Designing a minibinder against the mycobacterial protein EspH: a candidate-by-candidate review

The target is EspH, an ESX-1 secretion-associated protein from Mycolicibacterium; the sequence below may be one domain of it. ESX-1 is a type VII secretion system, which mycobacteria use to export proteins.

Target sequence: MWTMSRSWDDADDVGIERERSELEALDACHAPDEDPPIGPADKTVPTLLFTATNPPGTVSATALIDGRILRVDLSPGVAAFTAQELSDEIALITSLARAQASAAQHVLITEFMARLGHDRVSTRGILEFEIGLPSPESVRKRRAESFAARDHLYTC

The site has two main parts. One is a pair of target helices, running roughly from Gln105 to His118 and from Thr123 to Ile131, whose exposed side chains are largely greasy: Leu108, Ile109, Phe112, Met113, Leu116, Ile126, Leu127 and Ile131. The other is a stretch of strand and loop, with Thr44 to Leu49 on one side and Leu64 to Arg71 on the other. Charge is scattered around the edges, notably Asp42, Asp66, Arg68, Glu111 and Arg115.

The binder is a 94-residue minibinder with several strands followed by one long helix.

Starting binder: QRRDDDRRYRIVIHDDGDNTIVLRFIADTDNGDVLRLEIHFIDGTLYIRFYYGNDPVEIVEYSLDDDDDDDIILLIRLLLLAIRLFELFLRLLR

Predicted starting complex, target first:
Amino acid sequence: MWTMSRSWDDADDVGIERERSELEALDACHAPDEDPPIGPADKTVPTLLFTATNPPGTVSATALIDGRILRVDLSPGVAAFTAQELSDEIALITSLARAQASAAQHVLITEFMARLGHDRVSTRGILEFEIGLPSPESVRKRRAESFAARDHLYTC
Amino acid sequence: QRRDDDRRYRIVIHDDGDNTIVLRFIADTDNGDVLRLEIHFIDGTLYIRFYYGNDPVEIVEYSLDDDDDDDIILLIRLLLLAIRLFELFLRLLR
Repeated sequence: MWTMSRSWDDADDVGIERERSELEALDACHAPDEDPPIGPADKTVPTLLFTATNPPGTVSATALIDGRILRVDLSPGVAAFTAQELSDEIALITSLARAQASAAQHVLITEFMARLGHDRVSTRGILEFEIGLPSPESVRKRRAESFAARDHLYTC
Repeated sequence: QRRDDDRRYRIVIHDDGDNTIVLRFIADTDNGDVLRLEIHFIDGTLYIRFYYGNDPVEIVEYSLDDDDDDDIILLIRLLLLAIRLFELFLRLLR
């Protein structure tokens, strides 16, 4: 019944009482006169798999939202790496997938706290500097810096 | 490359008004039941509710003062814990 292997996708509905109806109204525009009392009150975030891929596309890692690595995918193109280079590349790519999952947690918590009336800048500061949960911006910067430092492995 | 990479779940943040904020995590399990984590903040009390099928499995309550810096940090840590518990429960039910 539920044995399909596939990447996550925007799944509109599970048969959940009232929440299902509200989710459909938010995204599908089925209820043009259903106005939430607060701006983006019914924000839906799709299924949470976090994939990082190196620039050649030869190493990919997928993490769950809690940071566990679900799988690592290697293409035949990894034969161009030495064993040490491949080991280092896998370590980097898995760390980036975990960081992407952490950034998703950062966004969710910031949004939840903002709806409680807490300042987004203050919340993000706690998350990044007291908890150690990187922002999406920090993860993008780390990714770009990491790939730039390894450009000699990726160029023709 | 295992069955775990086919997980399908979604997250909803919903504001019900009246100082009620709900964060929901929703996933189907292999046997067709639905696992649901709901985090409610209602008038200073945080509720963490797990559902399997229609009935709650566990309800955890914390009374928090969201004007207190220590309670804000605790709330954030409880949100992170709830996310990890949802993933753990989903793994155990597969």

In the starting model, the binder's first strand runs beside target residues 43 to 47, pairing through backbone hydrogen bonds from Tyr9, Ile11 and Ile13. Its second strand sets Ile21, Leu23 and Phe25 against the first target helix. The binder's helix places Ile73, Leu75, Ile76, Leu79 and Leu80 over both target helices, and its far end, with Glu87 and Arg91, reaches target Leu64 to Arg68. Every structure and every binding effect described here is computed by a model, not measured in the laboratory. Each candidate is compared with the template, meaning the best design so far.

The first candidate carries one substitution, Ile83Phe, on the binder's helix. After Ile83Phe, the predicted affinity for the target is about the same, so the template stays as it is. Ile83 only grazes target Ile65 and Gln105, while Phe83 lies firmly against both and adds Leu108 and Ile109. The larger ring plausibly accounts for the wider contact, but the pose shifts too, and the extra contact brings no predicted gain.

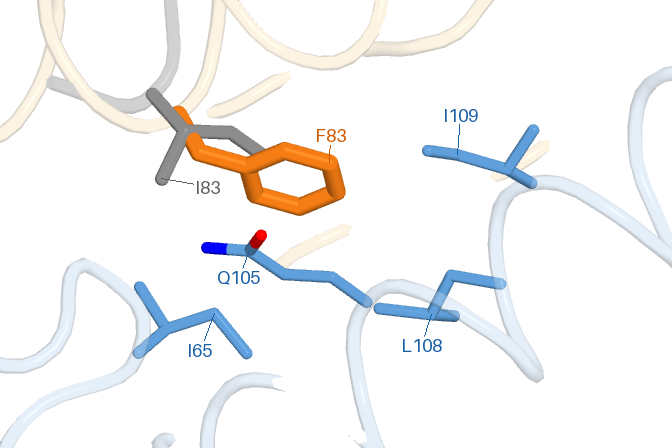
Close-up of Ile83Phe, with the old side chain gray, the new one orange and target residues Ile65, Gln105, Leu108 and Ile109 blue. Dashes in these pictures mark polar contacts in a single prediction; the text counts only contacts that most of the models share.

For the binder in complex with the target, the variant with Arg24Tyr and Ile76Val is predicted to be an affinity-reducing change, and the template is kept. Arg24, on the second strand, has no lasting contact with the target. Ile76, on the helix, is buried among target Ile109, Met113, Ile126, Leu127 and Ile131. The variant's pose is too uncertain to read new contacts from. Valine is shorter than isoleucine and may fill this greasy pocket less well, but the two substitutions are not separated.

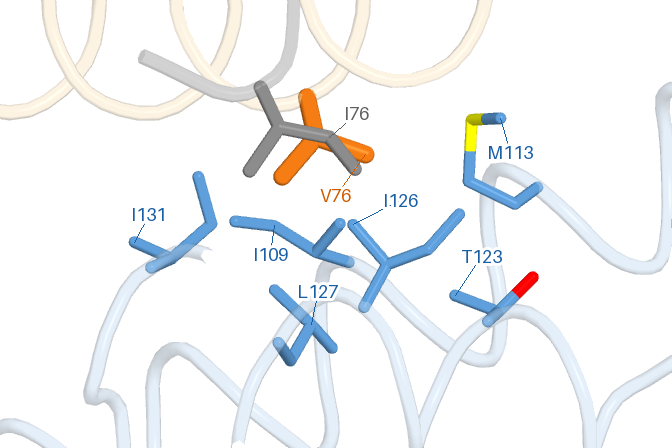
Close-up of Ile76Val beside target residues Ile109, Met113, Thr123, Ile126, Leu127 and Ile131.

Next come Ile26Pro, on the second strand, and Arg91Lys, near the end of the helix. Together the changes seem to hurt, and by a large predicted margin, so the template is unchanged. Ile26 does not touch the target steadily; Arg91 lies along target Arg68 despite their like charges. The model gives no trustworthy pose for the variant. Proline lacks the backbone hydrogen that strands use for pairing, so Ile26Pro may disturb the binder's own fold, though the share owed to Arg91Lys is unknown.

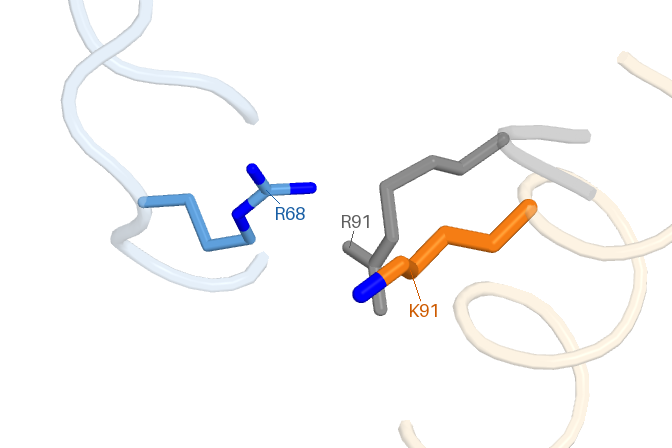
Close-up of Arg91Lys near target Arg68, with the variant laid onto the earlier design's pose.

Once His14Phe and Ile21Val are made on the first two strands, the binder is predicted to grip the target more tightly than the template does, and this candidate becomes the new template. His14 hydrogen-bonds to target Asp42; Phe14 gives that up and only brushes target Arg115. Val21 keeps all three of Ile21's neighbors, target Phe112, Arg115 and Leu116. As the pose shifts, binder Ile39 gains contact with Phe112 and Tyr9 loses its backbone pairing with Thr47. These contacts do not clearly explain the gain, and neither substitution can be credited alone.

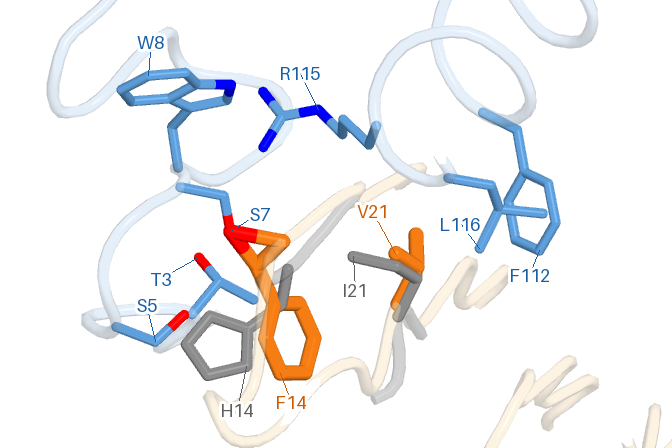
Close-up of His14Phe and Ile21Val, with the old binder laid onto the new pose, near target residues Thr3, Ser5, Ser7, Trp8, Phe112, Arg115 and Leu116.

After Leu80Val, a single substitution on the helix, the predicted affinity for the target is higher, and the template now carries Val80. Leu80 touches target Gln105 and Ile109; Val80 keeps only Ile109. Meanwhile the pose shifts and binder Ile76 picks up target Leu127. A smaller side chain may let the helix settle a little differently, which would fit a gain that comes with less direct contact.

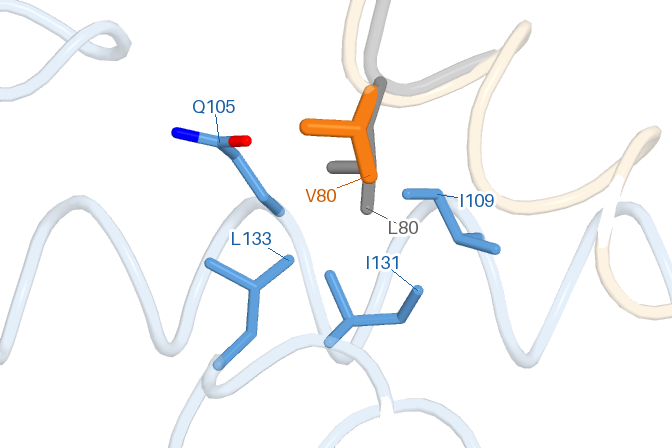
Close-up of Leu80Val beside target residues Gln105, Ile109, Ile131 and Leu133.

For the binder in complex with the target, the variant with Arg24Lys and Leu79Ala is predicted to be a strongly affinity-reducing change, and it is set aside. Arg24 has at most a light touch on target Asp35, which Lys24 loses. Leu79, on the helix, sits against target Ile109 and Phe112, whereas Ala79 only skims Ile109. Binder Ile83 also loses Ile65, although Arg7 gains Thr47 and Val80 gains Leu133. Alanine's small side chain probably leaves a gap in the greasy contact, but the pairing with Arg24Lys leaves some doubt.

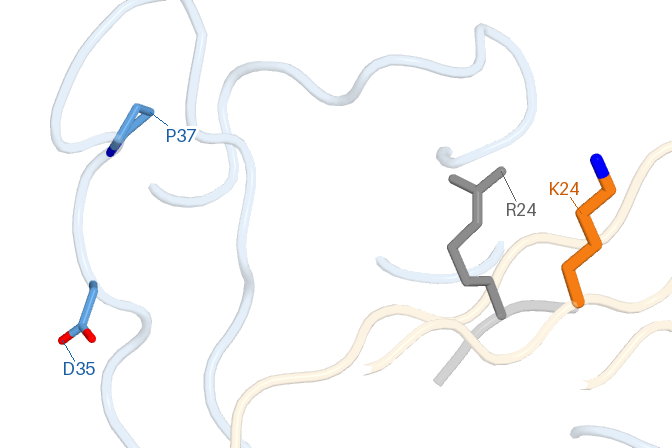
Close-up of Arg24Lys near target residues Asp35 and Pro37.

The next pair is Ile76Met and Leu79Ile, both on the helix. The changes seem to help in the model, and both are carried into the template. Met76 keeps target Ile109, Met113, Ile126 and Leu127 but loses Ile131. Ile79 holds the same two neighbors as Leu79, Ile109 and Phe112. Elsewhere, binder Asp66 drops its contact with His118. Both new side chains remain greasy and sizeable, which suits this surface, but the contacts do not show why they should be better than the old ones.

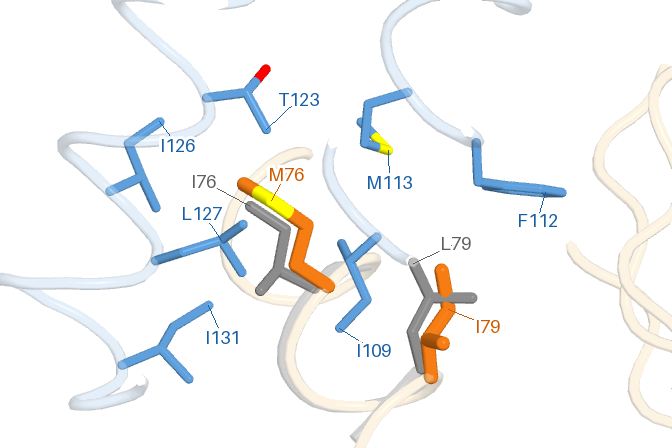
Close-up of Ile76Met and Leu79Ile, with the old binder laid onto the new pose, among target residues Ile109, Phe112, Met113, Thr123, Ile126, Leu127 and Ile131.

Once Arg24Lys and His40Lys are made on the second and third strands, the binder is expected to grip the target about as tightly as the template does, so the template stands. None of the four side chains, old or new, has a steady target contact. The pose shifts, with Ile13 and Phe41 gaining Phe112 while Arg7, Ile73 and Ile83 each lose a contact. Away from the interface, swapping one positive charge for another, or adding one, appears to matter little.

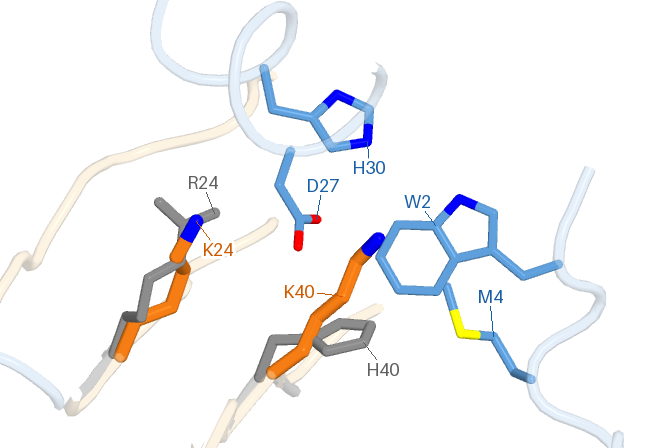
Close-up of Arg24Lys and His40Lys, with the old binder laid onto the new pose, near target residues Trp2, Met4, Asp27 and His30.

After Val12Phe and Phe14Ala, both on the first strand, the predicted affinity for the target is about the same, and neither is adopted. Val12 barely reaches target Ala41, while Phe12 settles against Pro36. Phe14 rests on target Ser21, and Ala14 has only faint contact with Ile38, Asp42 and Arg115. One position gains bulk as the other loses it, so the two effects may offset each other.

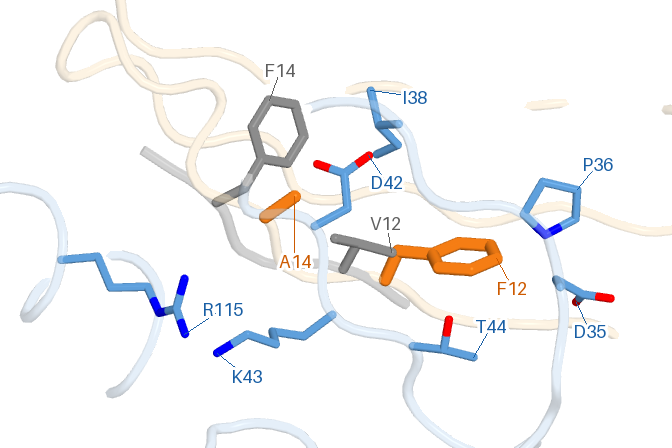
Close-up of Phe14Ala and Val12Phe near target residues Asp35, Pro36, Ile38, Asp42, Lys43, Thr44 and Arg115.

For the binder in complex with the target, the variant with Ile59Leu and Glu87Tyr is predicted to be an affinity-neutral change, and the template remains. Residue 59, on the fifth strand, has no steady contact either way. On the helix, Glu87 lies against target Leu64, Ile65 and Asp66, with its negative charge close to that of Asp66. Tyr87 keeps all three neighbors and removes the like charge. Tyr9, Ile11 and Val12 each gain a contact, while Arg7 loses its backbone hydrogen bond to Thr47. Easing the repulsion is evidently not enough, in this pairing, to produce a predicted gain.

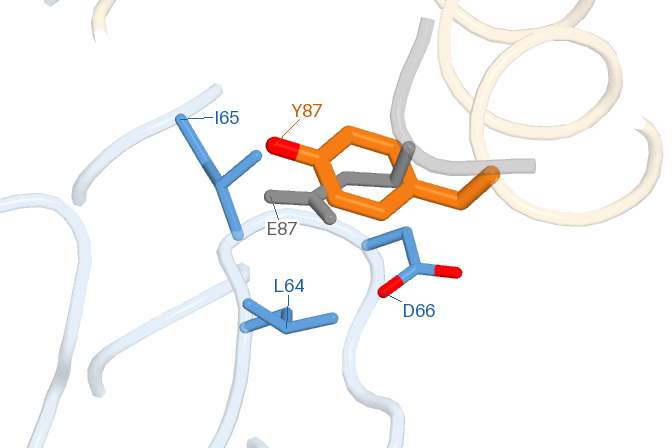
Close-up of Glu87Tyr beside target residues Leu64, Ile65 and Asp66.

Val12Leu and Phe14Leu return to the same two positions on the first strand. The changes seem to do nothing to predicted binding, and the template keeps Val12 and Phe14. Leu12 now leans on target Thr44, and Leu14 moves from Ser21 to Asp42. Binder Ile72 also gains Met113. This edge of the interface seems tolerant of greasy side chains of different sizes.

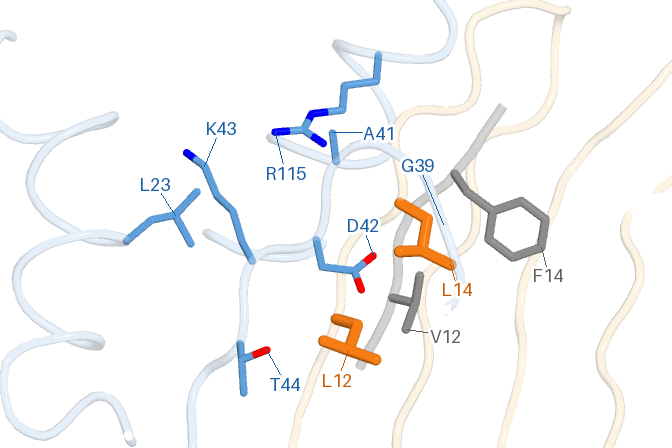
Close-up of Phe14Leu and Val12Leu near target residues Leu23, Gly39, Ala41, Asp42, Lys43, Thr44 and Arg115.

Once Ile59Pro, on the fifth strand, and Leu75Tyr, on the helix, are made, the binder is predicted to grip the target far more loosely than the template does, so both are dropped. Residue 59 touches nothing on the target before or after, and Tyr75 still meets target Met113, as Leu75 does. Met76 even gains Thr123. The target contacts therefore do not explain the loss. Proline's poor fit within a strand is one possible cause, but Leu75Tyr cannot be cleared.

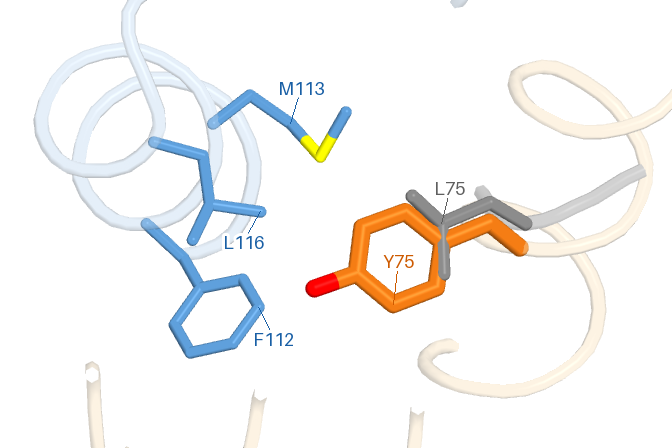
Close-up of Leu75Tyr beside target residues Phe112, Met113 and Leu116.

After Phe41Tyr, Leu75Ile and Ile83Phe, the predicted affinity for the target is about the same, and the template is retained. Tyr41, on the third strand, keeps target Leu116 and adds Phe112. Ile75 keeps Met113. Phe83 trades Ile65 for Leu108 and Ile109 while holding Gln105. Two backbone hydrogen bonds appear, from Ile11 to Val45 and from Asp66 to His118, but Ile73 loses Ile126. All three replacements keep a large, mostly greasy side chain, which may be why so little changes.

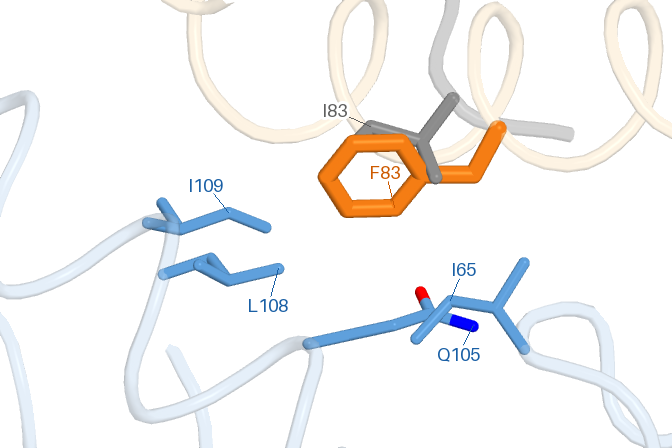
Close-up of Ile83Phe beside target residues Ile65, Gln105, Leu108 and Ile109.

For the binder in complex with the target, the variant with Arg24Asp, Glu87Ile and Leu88Asp is predicted to be an affinity-enhancing change, and all three substitutions enter the template. Asp24 has no steady contact, like Arg24. Ile87 keeps target Leu64, Ile65 and Asp66 without Glu87's like charge. Asp88 replaces a leucine that touches nothing and forms a salt bridge with target Arg68. Ile13 and Phe41 gain Phe112, while Arg7 loses its backbone bond to Thr47. The new pairing of opposite charges is a plausible contributor, but the three substitutions are never tested apart.

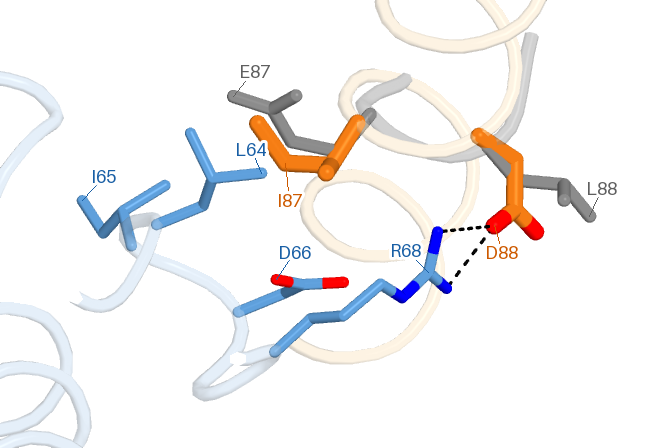
Close-up of Glu87Ile and Leu88Asp near target residues Leu64, Ile65, Asp66 and Arg68.

Ile11Leu, on the first strand, and Phe25Gly, on the second, form the next candidate. The changes seem to hurt predicted binding, and the template is unaltered. Ile11 and Phe25 both sit on target Leu48 and Leu108. Leu11 keeps only Leu48, Gly25 keeps nothing, and Ile13 loses Phe112. Glycine has no side chain to cover this greasy patch, which probably contributes, though the share of each substitution is unresolved.

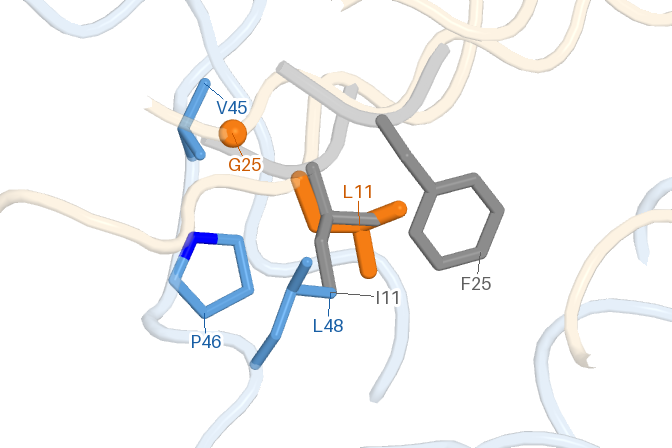
Close-up of Ile11Leu and Phe25Gly, with the old binder laid onto the new pose, near target residues Val45, Pro46 and Leu48.

Once Gln1Tyr and Arg8Gln are made in the opening loop, the binder is expected to grip the target about as tightly as the template does, and the template is kept. None of these side chains, old or new, has a steady target contact. The pose shifts without any other listed change, which fits a region with little part in binding.

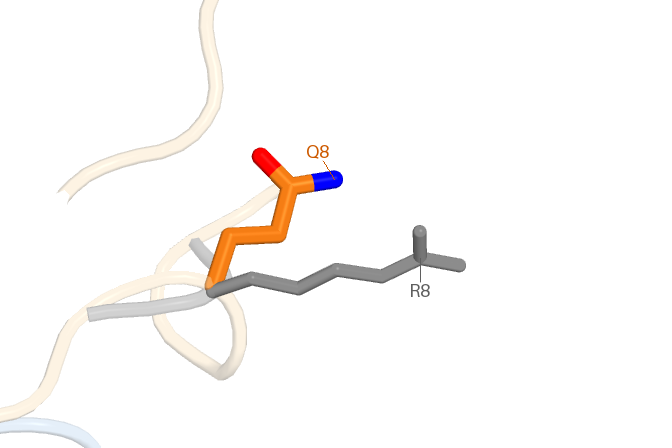
Close-up of Arg8Gln, with the old binder laid onto the new pose and no target residue close enough to be drawn.

After Arg36Lys, on the third strand, the predicted affinity for the target is about the same, and Arg36 stays. Neither side chain holds a steady contact. Binder Asp15 gains a salt bridge with target Arg115 as the pose shifts, yet this brings no predicted advantage. The swap keeps the positive charge, in keeping with its small effect.

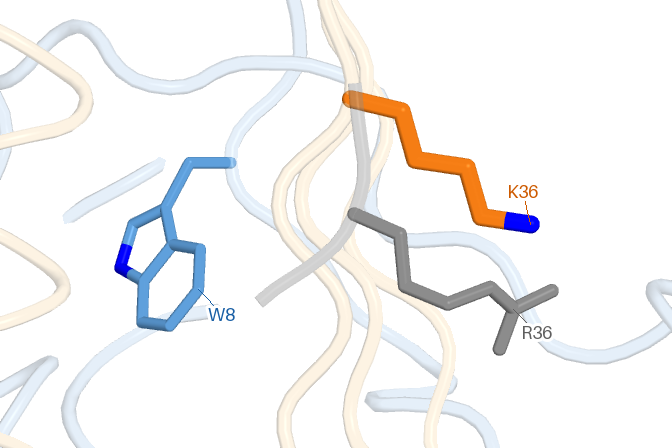
Close-up of Arg36Lys near target Trp8.

The best design overall is therefore the template set by Arg24Asp, Glu87Ile and Leu88Asp, which also carries His14Phe, Ile21Val, Ile76Met, Leu79Ile and Leu80Val. It is predicted to bind far more tightly than the starting binder, in a confidently modelled pose.

Final binder: QRRDDDRRYRIVIFDDGDNTVVLDFIADTDNGDVLRLEIHFIDGTLYIRFYYGNDPVEIVEYSLDDDDDDDIILLMRLIVLAIRLFIDFLRLLR

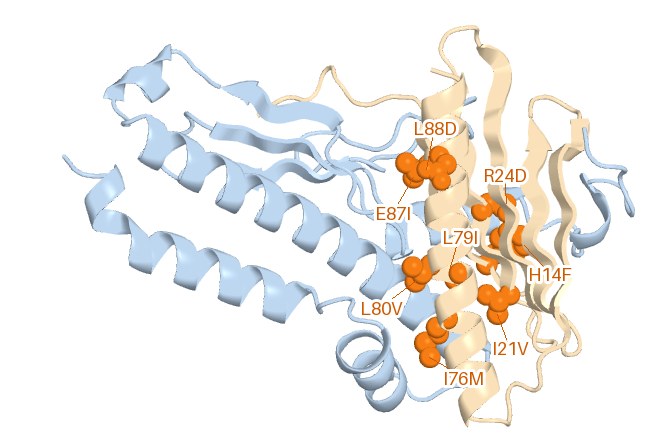
The whole final complex, with the target pale blue, the binder pale orange and the side chains that differ from the start shown as orange spheres.

What this target wants, as far as the predictions favor anything, is a broad greasy face. On the binder's helix, positions 73, 75, 76 and 79 cover the two target helices. Position 76 favors a long, greasy side chain such as methionine, and position 79 isoleucine or leucine rather than alanine, though those results come from paired substitutions. Position 80 favors valine over leucine, the clearest single-residue lesson here. Position 83 accepts isoleucine or phenylalanine. On the strands, Ile11, Ile13, Val21, Leu23, Phe25 and Phe41 cover target Leu48, Leu108, Phe112 and Leu116; emptying position 25 looks unwise, while tyrosine at 41 appears tolerated.

Near target Leu64 to Arg68, the predictions favor a greasy residue at 87 and an acid at 88 facing Arg68, with credit shared among three substitutions. Position 14 does not clearly need its phenylalanine, and positions 1, 8 and 36 offer little leverage. Proline within the binder's strands is best avoided: both candidates containing it fare far worse, although each also carries another substitution. More contact is not a reliable guide by itself, since several candidates gain neighbors without any predicted benefit.